# Minibinder variants against a HigB family toxin

The binder covered a largely hydrophobic surface of a type II toxin-antitoxin system HigB family toxin from Pseudomonadota, made up of one helix, several strands and adjoining loops. It was a 74-residue minibinder that presented two helices to this surface.

Target sequence: MQAWRKTIEARSFPNFAALKQTFNATDKAGDYYVFDVGGNKYRIVTSIHFNSQQLFIRHVFTHKEYDKWKP

Starting binder sequence: SNERELRLMLAIVKAINQQLAEQITTTAGEIRAARDSGDEEAARRLKEELAMLIEIFNPFQQKIEELEARLASQ

Modelled complex:
């Protein structure tokens, strides 16, 4: 299911590239988008659905908490 | 286009700050409730959370203003 289903589904990689160009402290971690805030003091873990423009904050971590987190 | 990319990023940062603003409002209410019930330990922990939320909110608000200015100059 995993790989063949993913290859037939559209992916918004240009949207992530645009996000990274405009907000340099954004990374992708699994299915999440992670924003660095406060000079690397906090990590804001979000789910973003680009087609519907929905965003959900999933976690707000310190740097240490984020390093131990597995998505 | 560059304008479309800026509008997408603006929508994203606005969504982040809208959700932070909702949590800030909720947390402020919880602090008041904790103090009203005499639970000073809960009030203290909630104040620390509120301070963190504001510390995150402010840079995103500055980014929103920056993006709006860039769009106005397009």
């Amino acid at each position: 299911m995993q790989a063949w289903r993913k290859t037939i589904e559209a992916r918004s990689f240009p949207n992530f590239a645009a996000l990274k160009q405009t907000f340099n402290a954004t990374d992708k971690a699994g299915d999440y988008y992670v924003f660095d805030v406060g000079g690397n003091k906090y990590r804001i873990v979000t789910s973003i659905h680009f087609n519907s423009q929905q965003l959900f904050i999933r976690h707000v971590f310190t740097h240490k908490e984020y390093d131990k987190w597995k998505p | 286009s560059n304008e479309r990319e800026l509008r997408l990023m603006l929508a994203i940062v606005k969504a982040i700050n809208q959700q932070l603003a909702e949590q800030i409002t909720t947390t402020a209410g919880e602090i008041r409730a904790a103090r009203d019930s005499g639970d000073e330990e809960a009030a203290r922990r909630l104040k620390e959370e509120l301070a963190m939320l504001i510390e995150i909110f402010n840079p995103f608000q500055q980014k929103i203003e920056e993006l709006e200015a860039r769009l106005a100059s397009q």

Nothing was measured: the structures were predicted, and each outcome came from comparing those predictions. Every variant was built on the best design so far, called the template, and all replacements were in the binder.

1. Phenylalanine in place of Ala15 made predicted binding much worse. Ala15, in the first helix, had rested against target Leu55, whereas the variant could not be placed reliably on the target. The ring was probably too bulky for a spot so close to the target's strand.

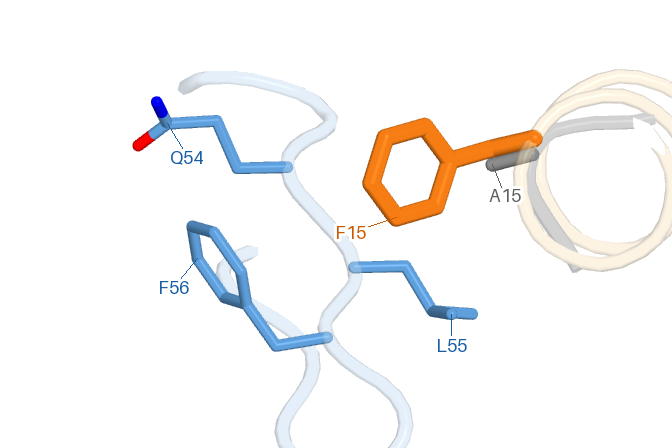
Phenylalanine in place of Ala15, overlaid on the template near target Gln54, Leu55 and Phe56, with the old side chain gray, the new one orange and target residues blue. These views use one predicted model apiece and draw its polar contacts as dashes; only those that persist from model to model count as bonds in the text.

2. With lysine in place of Glu5, histidine in place of Met9 and proline in place of Leu67, the modelled interaction was essentially unaffected. His9 kept methionine's contacts with target Thr22 and Phe23 but not Leu19. Lys5 left target Ala18, and Pro67 lost a faint touch on Thr22. The binder shifted, bringing its Ile12 to Thr22 and taking its Ile56 off target Ile44. The template was kept.

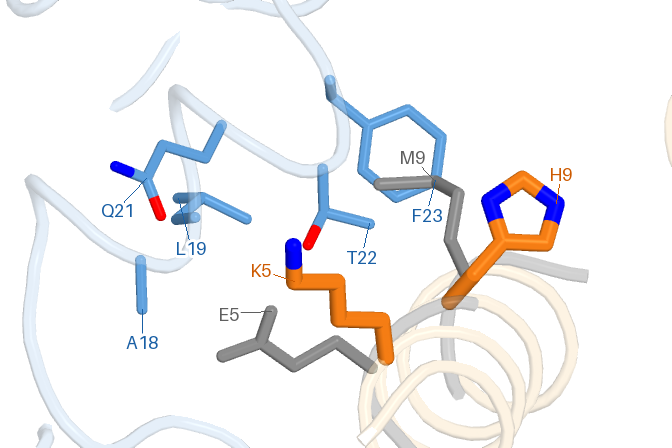
Histidine in place of Met9 and lysine in place of Glu5, near target Ala18, Leu19, Thr22 and Phe23.

3. A variant with phenylalanine in place of Leu20, asparagine in place of Glu55 and arginine in place of Phe60 proved far inferior to the template in predicted binding. No dependable complex emerged. Leu20 had touched target Ile57, Glu55 had bonded to target Lys41 and Tyr42, and Phe60 had sat among target Phe23, Phe35, Val37 and Ile44. A charge in that greasy patch was a plausible cause, though it was not tested alone.

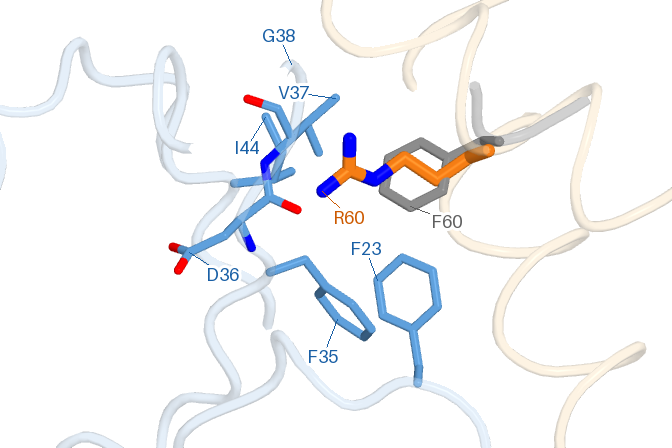
Arginine in place of Phe60, overlaid on the template near target Phe23, Phe35, Val37 and Ile44.

4. Predicted binding strength with tryptophan in place of Arg4 seemed higher than for the template. Arg4, near the start of the first helix, had no lasting partner, while Trp4 lay against target Arg11. An aromatic ring suits an arginine neighbor, and the replacement may also have removed repulsion between like charges. This variant became the template.

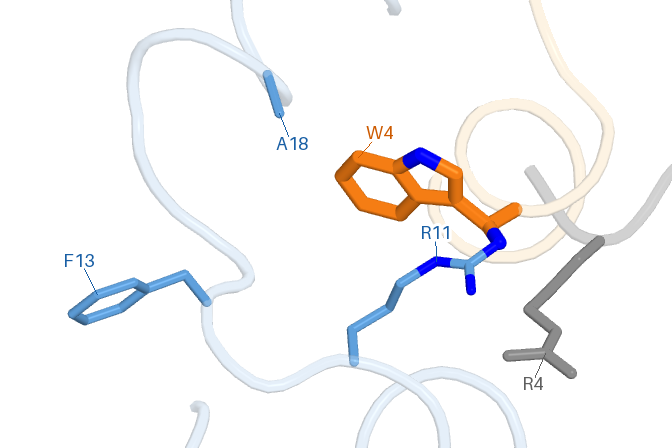
Tryptophan in place of Arg4, near target Arg11, Phe13 and Ala18.

5. With glutamine in place of Glu3, predicted binding held. Neither side chain engaged the target, so the lost charge apparently mattered little. The template stayed as it was.

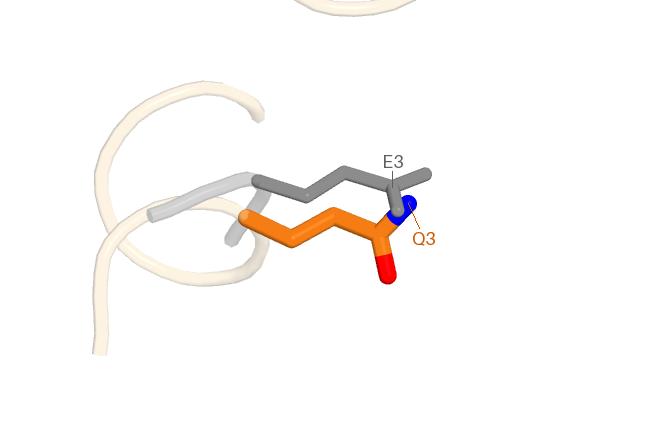
Glutamine in place of Glu3, with no target residue close enough to draw.

6. With leucine in place of Met52, the modelled interaction suffered badly. Met52, in the second helix, had lain against target Tyr42 and Val60, and the variant's position on the target was uncertain. Both residues are hydrophobic, so the difference was probably shape: methionine is long and flexible, whereas leucine is shorter and branched.

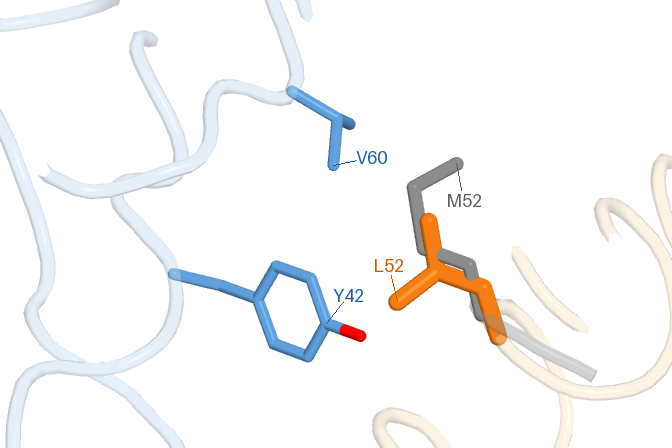
Leucine in place of Met52, overlaid on the template near target Tyr42 and Val60.

7. Set against the template, a variant with glutamate in place of Trp4, leucine in place of Ala15 and alanine in place of Ser73 was inferior in predicted binding. Glu4 formed a salt bridge with target Arg11, Leu15 still met target Leu55, and position 73 stayed clear. Binder Ile12 gained target Phe50, and binder Phe60 gained target Phe23 and Phe35. These contacts did not explain the decline; losing the ring at 4 or adding bulk at 15 could have contributed.

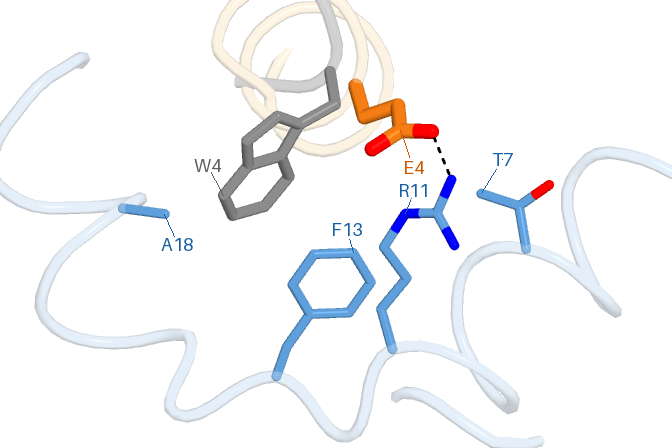
Glutamate in place of Trp4, near target Thr7, Arg11, Phe13 and Ala18.

8. With lysine in place of Ile12, leucine in place of Met52 and aspartate in place of Ile56, predicted binding strength fell far below the template's. No trustworthy arrangement was found. Ile12 had touched the target's own Trp4 and Leu19, and Ile56 had touched target Val37, Tyr42 and Ile44. Charges would suit such surroundings poorly, but Leu52 had already been as damaging by itself.

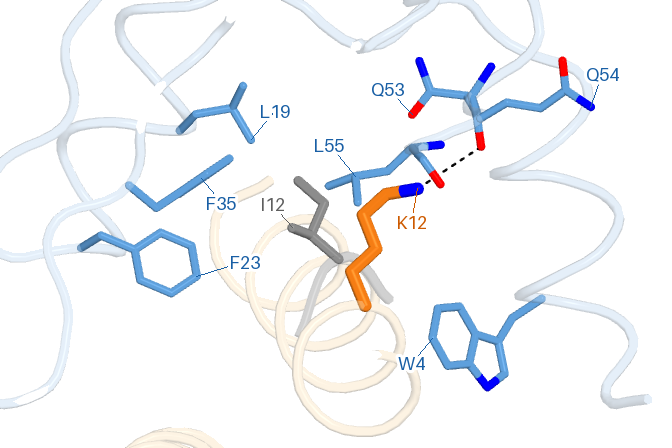
Lysine in place of Ile12, near target Trp4, Leu19, Phe23, Phe35 and Leu55.

9. Phenylalanine in place of Met9 sharply worsened predicted binding. Met9 had fitted against target Thr22 and Phe23, and the variant had no well-defined placement. Histidine had been tolerated here alongside other replacements, so the larger ring may have exceeded the room beside the target's helix.

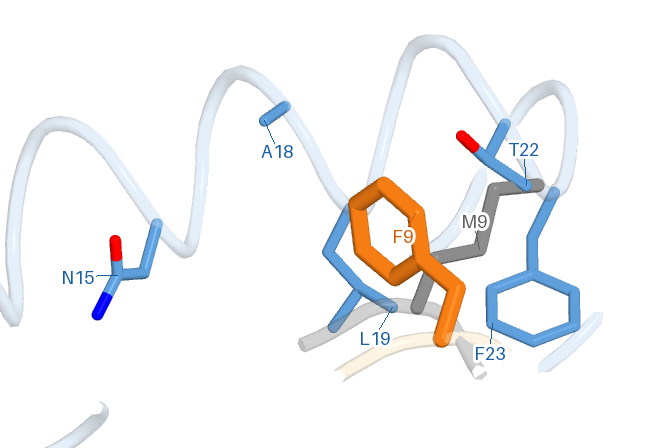
Phenylalanine in place of Met9, near target Ala18, Leu19, Thr22 and Phe23.

10. Tyrosine in place of Glu5 left the modelled interaction about the same. Glu5 had only grazed target Gln21, while Tyr5 leaned on target Ala18, and binder Phe60 gained target Phe23. Extra contact at this edge apparently added little, and the replacement was not kept.

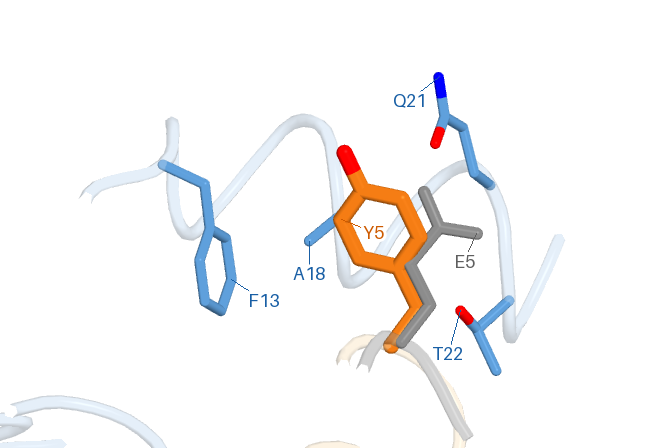
Tyrosine in place of Glu5, near target Phe13, Ala18, Gln21 and Thr22.

11. The variant with tryptophan in place of Glu55 was far inferior in predicted binding. Glutamate had made a salt bridge with target Lys41 and a hydrogen bond with target Tyr42, lying against both. Tryptophan gave no credible complex, probably because it added bulk while removing the carboxylate that suited these polar partners.

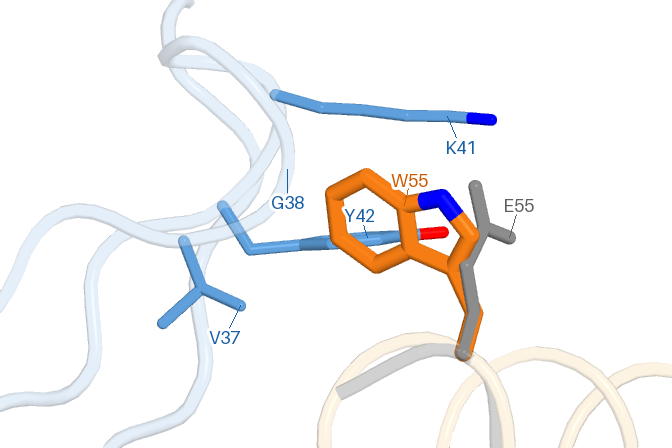
Tryptophan in place of Glu55, overlaid on the template near target Val37, Lys41 and Tyr42.

12. Predicted binding strength with tyrosine in place of Ile12 seemed higher than for the template. Where isoleucine had met target Trp4 and Leu19, tyrosine reached target Ile48, Phe50, Gln53 and Leu55. A ring with a polar tip plausibly suited this mostly hydrophobic recess bordered by a glutamine. Binder Leu8, Phe60 and Leu67 gained target Gln53, Phe35 and Thr22 respectively, while binder Met9 lost target Phe23. This became the template.

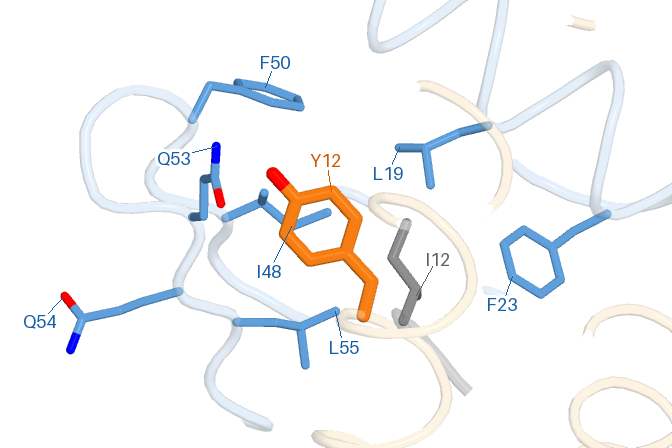
Tyrosine in place of Ile12, near target Ile48, Phe50, Gln53 and Leu55.

13. With methionine in place of Gln23, predicted binding held. Glutamine had made no regular contact, and methionine merely brushed target Val60, apparently too lightly to matter. It was not carried forward.

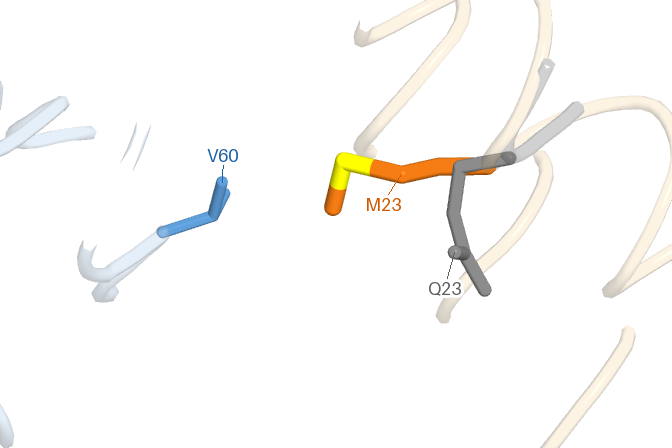
Methionine in place of Gln23, near target Val60.

14. With glycine in place of Ala11, tyrosine in place of Leu53 and aspartate in place of Glu55, the modelled interaction benefited. Position 11 remained out of contact. Tyr53 reached target Val60, which leucine had not. The shorter Asp55 gave up the salt bridge to target Lys41 but still lay against target Tyr42 and hydrogen-bonded to it. The bridge thus seemed dispensable, although no single replacement could be credited with the gain. All three entered the template.

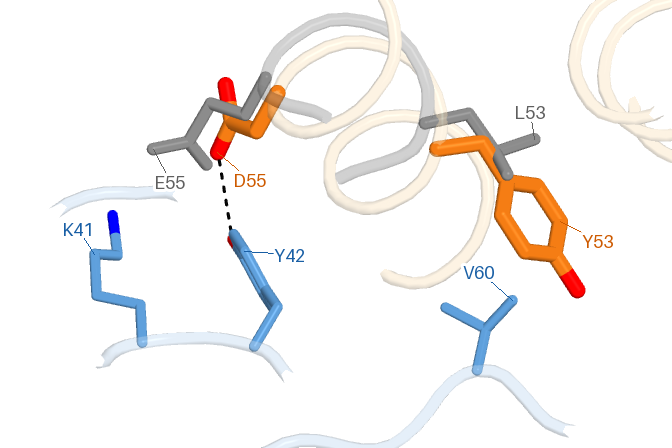
Aspartate in place of Glu55 and tyrosine in place of Leu53, near target Lys41, Tyr42 and Val60.

15. A variant with threonine in place of Glu5, phenylalanine in place of Leu8 and isoleucine in place of Tyr12 was far inferior in predicted binding. Position 5 stayed marginal, and Phe8 traded target Gln53 for Ala18, Leu19 and Phe50. Ile12 kept target Ile48 and Leu55 but exchanged Phe50 and Gln53 for Leu19, Phe23 and Phe35. Binder Lys63 lost its hydrogen bond to the backbone of target Thr22. Ample hydrophobic contact evidently did not guarantee a good fit.

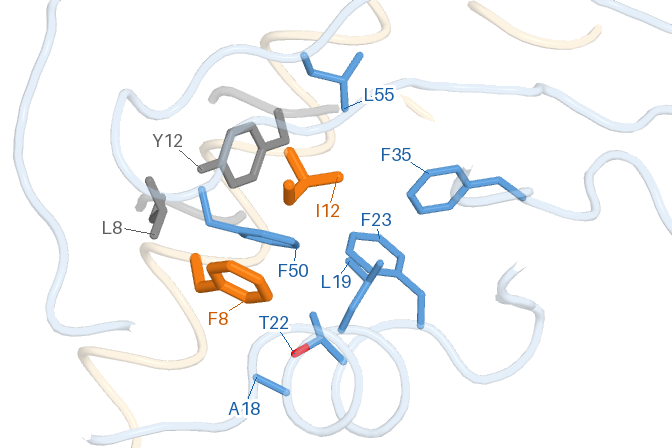
Isoleucine in place of Tyr12 and phenylalanine in place of Leu8, near target Leu19, Phe23, Phe35, Phe50 and Leu55.

16. With only phenylalanine in place of Leu8, predicted binding strength seemed lower than for the template. The ring kept target Gln53 and added Asn15 and Phe50, and binder Lys63 settled against target Thr22. However, binder Ile16 and Phe60 both lost target Phe35, suggesting that bulk at the edge loosened the center.

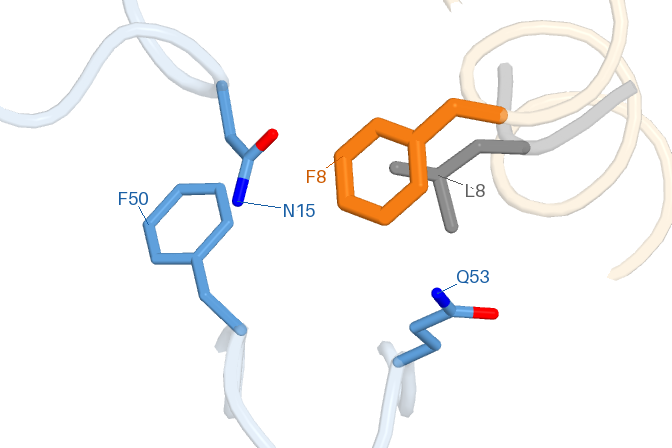
Phenylalanine in place of Leu8, near target Asn15, Phe50 and Gln53.

17. With isoleucine in place of Tyr12, arginine in place of Ile16 and tryptophan in place of Asp55, predicted binding worsened greatly. The binder could not be positioned with any certainty. The variant removed the tyrosine from its recess, put a charge where Ile16 had met target Phe35 and Leu55, and gave up the carboxylate bonded to target Tyr42. Any of these could have contributed.

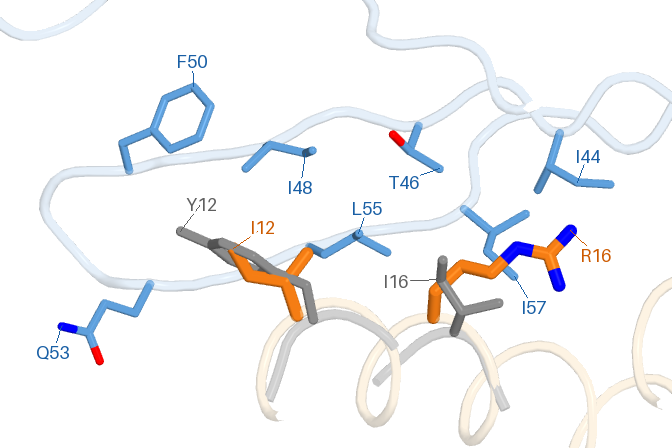
Isoleucine in place of Tyr12 and arginine in place of Ile16, overlaid on the template near target Ile48, Phe50, Leu55 and Ile57.

18. With isoleucine in place of Tyr12 as the sole replacement, the modelled interaction suffered heavily. Isoleucine met target Leu19 and Phe35 instead of Ile48, Phe50, Gln53 and Leu55. The binder shifted, and its Leu8, Met9 and Phe60 lost target Gln53, Ala18 and Phe35 respectively. Tyrosine therefore appeared to hold both helices in position.

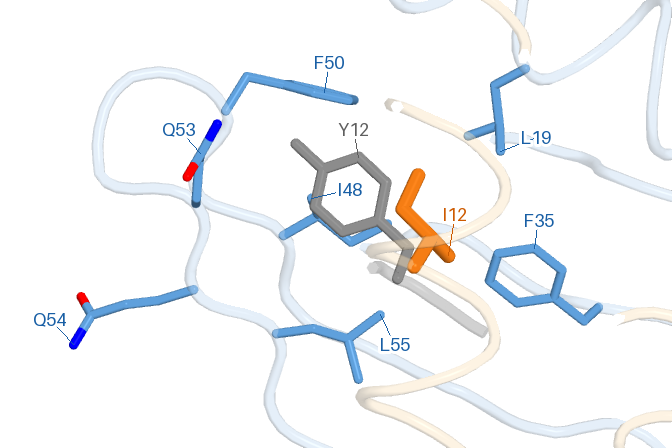
Isoleucine in place of Tyr12, near target Leu19, Phe35, Ile48, Phe50, Gln53 and Leu55.

19. A variant with arginine in place of Glu5, phenylalanine in place of Tyr12 and glutamate in place of Gln19 was far inferior in predicted binding. Arg5 only skimmed target Gln21. Phe12 kept target Leu55 but otherwise turned toward Leu19, Phe23 and Phe35. Glu19 touched target Phe56 and Ile57 but lacked glutamine's hydrogen bonds to the backbone of target Leu55 and Ile57. The binder moved, and its Leu8 and Met9 lost contacts. Either the missing hydroxyl or the missing amide might have been responsible.

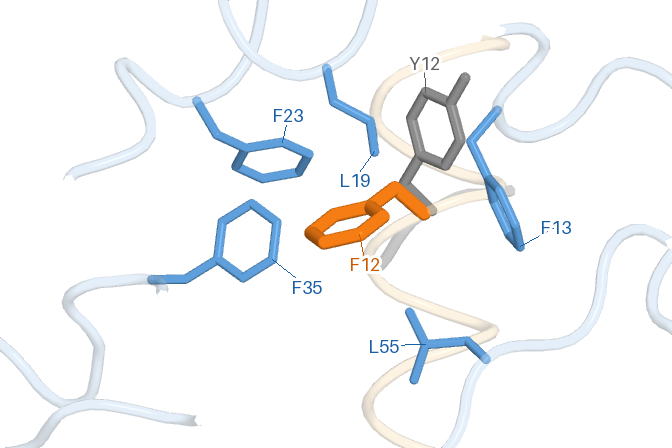
Phenylalanine in place of Tyr12, with the template overlaid on the variant near target Leu19, Phe23, Phe35 and Leu55.

The best design was variant 14, carrying Trp4, Gly11, Tyr12, Tyr53 and Asp55. Its predicted binding was far better than that of the starting design, and its interface was modelled with confidence.

Final binder sequence: SNEWELRLMLGYVKAINQQLAEQITTTAGEIRAARDSGDEEAARRLKEELAMYIDIFNPFQQKIEELEARLASQ

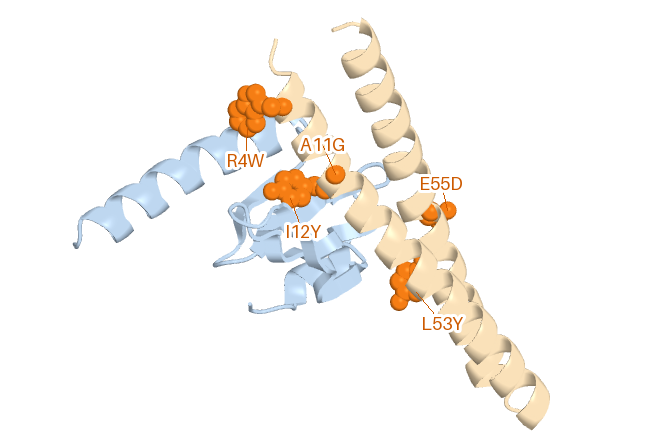
The final complex, with the target pale blue, the binder pale orange and side chains that differ from the start as orange spheres.

In the first helix, the predictions favored tyrosine at binder position 12, reaching target Ile48, Phe50, Gln53 and Leu55. Tryptophan at 4 also helped, although its contact with target Arg11 was not among those of the final model. The first helix kept Ile16 against target Phe35 and Leu55, and Gln19 bonded to the backbone of the target's strand.

In the second helix, the predictions favored methionine at 52 against target Tyr42 and Val60, and an acidic residue at 55 bonded to Tyr42. Tyr53 beside target Val60 belonged to a favorable combination. Hydrophobic Ile56 and Phe60 covered target Phe35, Val37, Tyr42 and Ile44. Charges at 12, 16, 56 or 60 fared poorly, though they were tried only with other replacements.

The predictions disfavored phenylalanine at 8, 9 and 15, leucine at 52, tryptophan at 55 and a return to isoleucine at 12, while the changes tried at 3, 5 and 23 gave nothing. Overall, they favored hydrophobic side chains closely matched to the available space, with polar groups placed to make hydrogen bonds.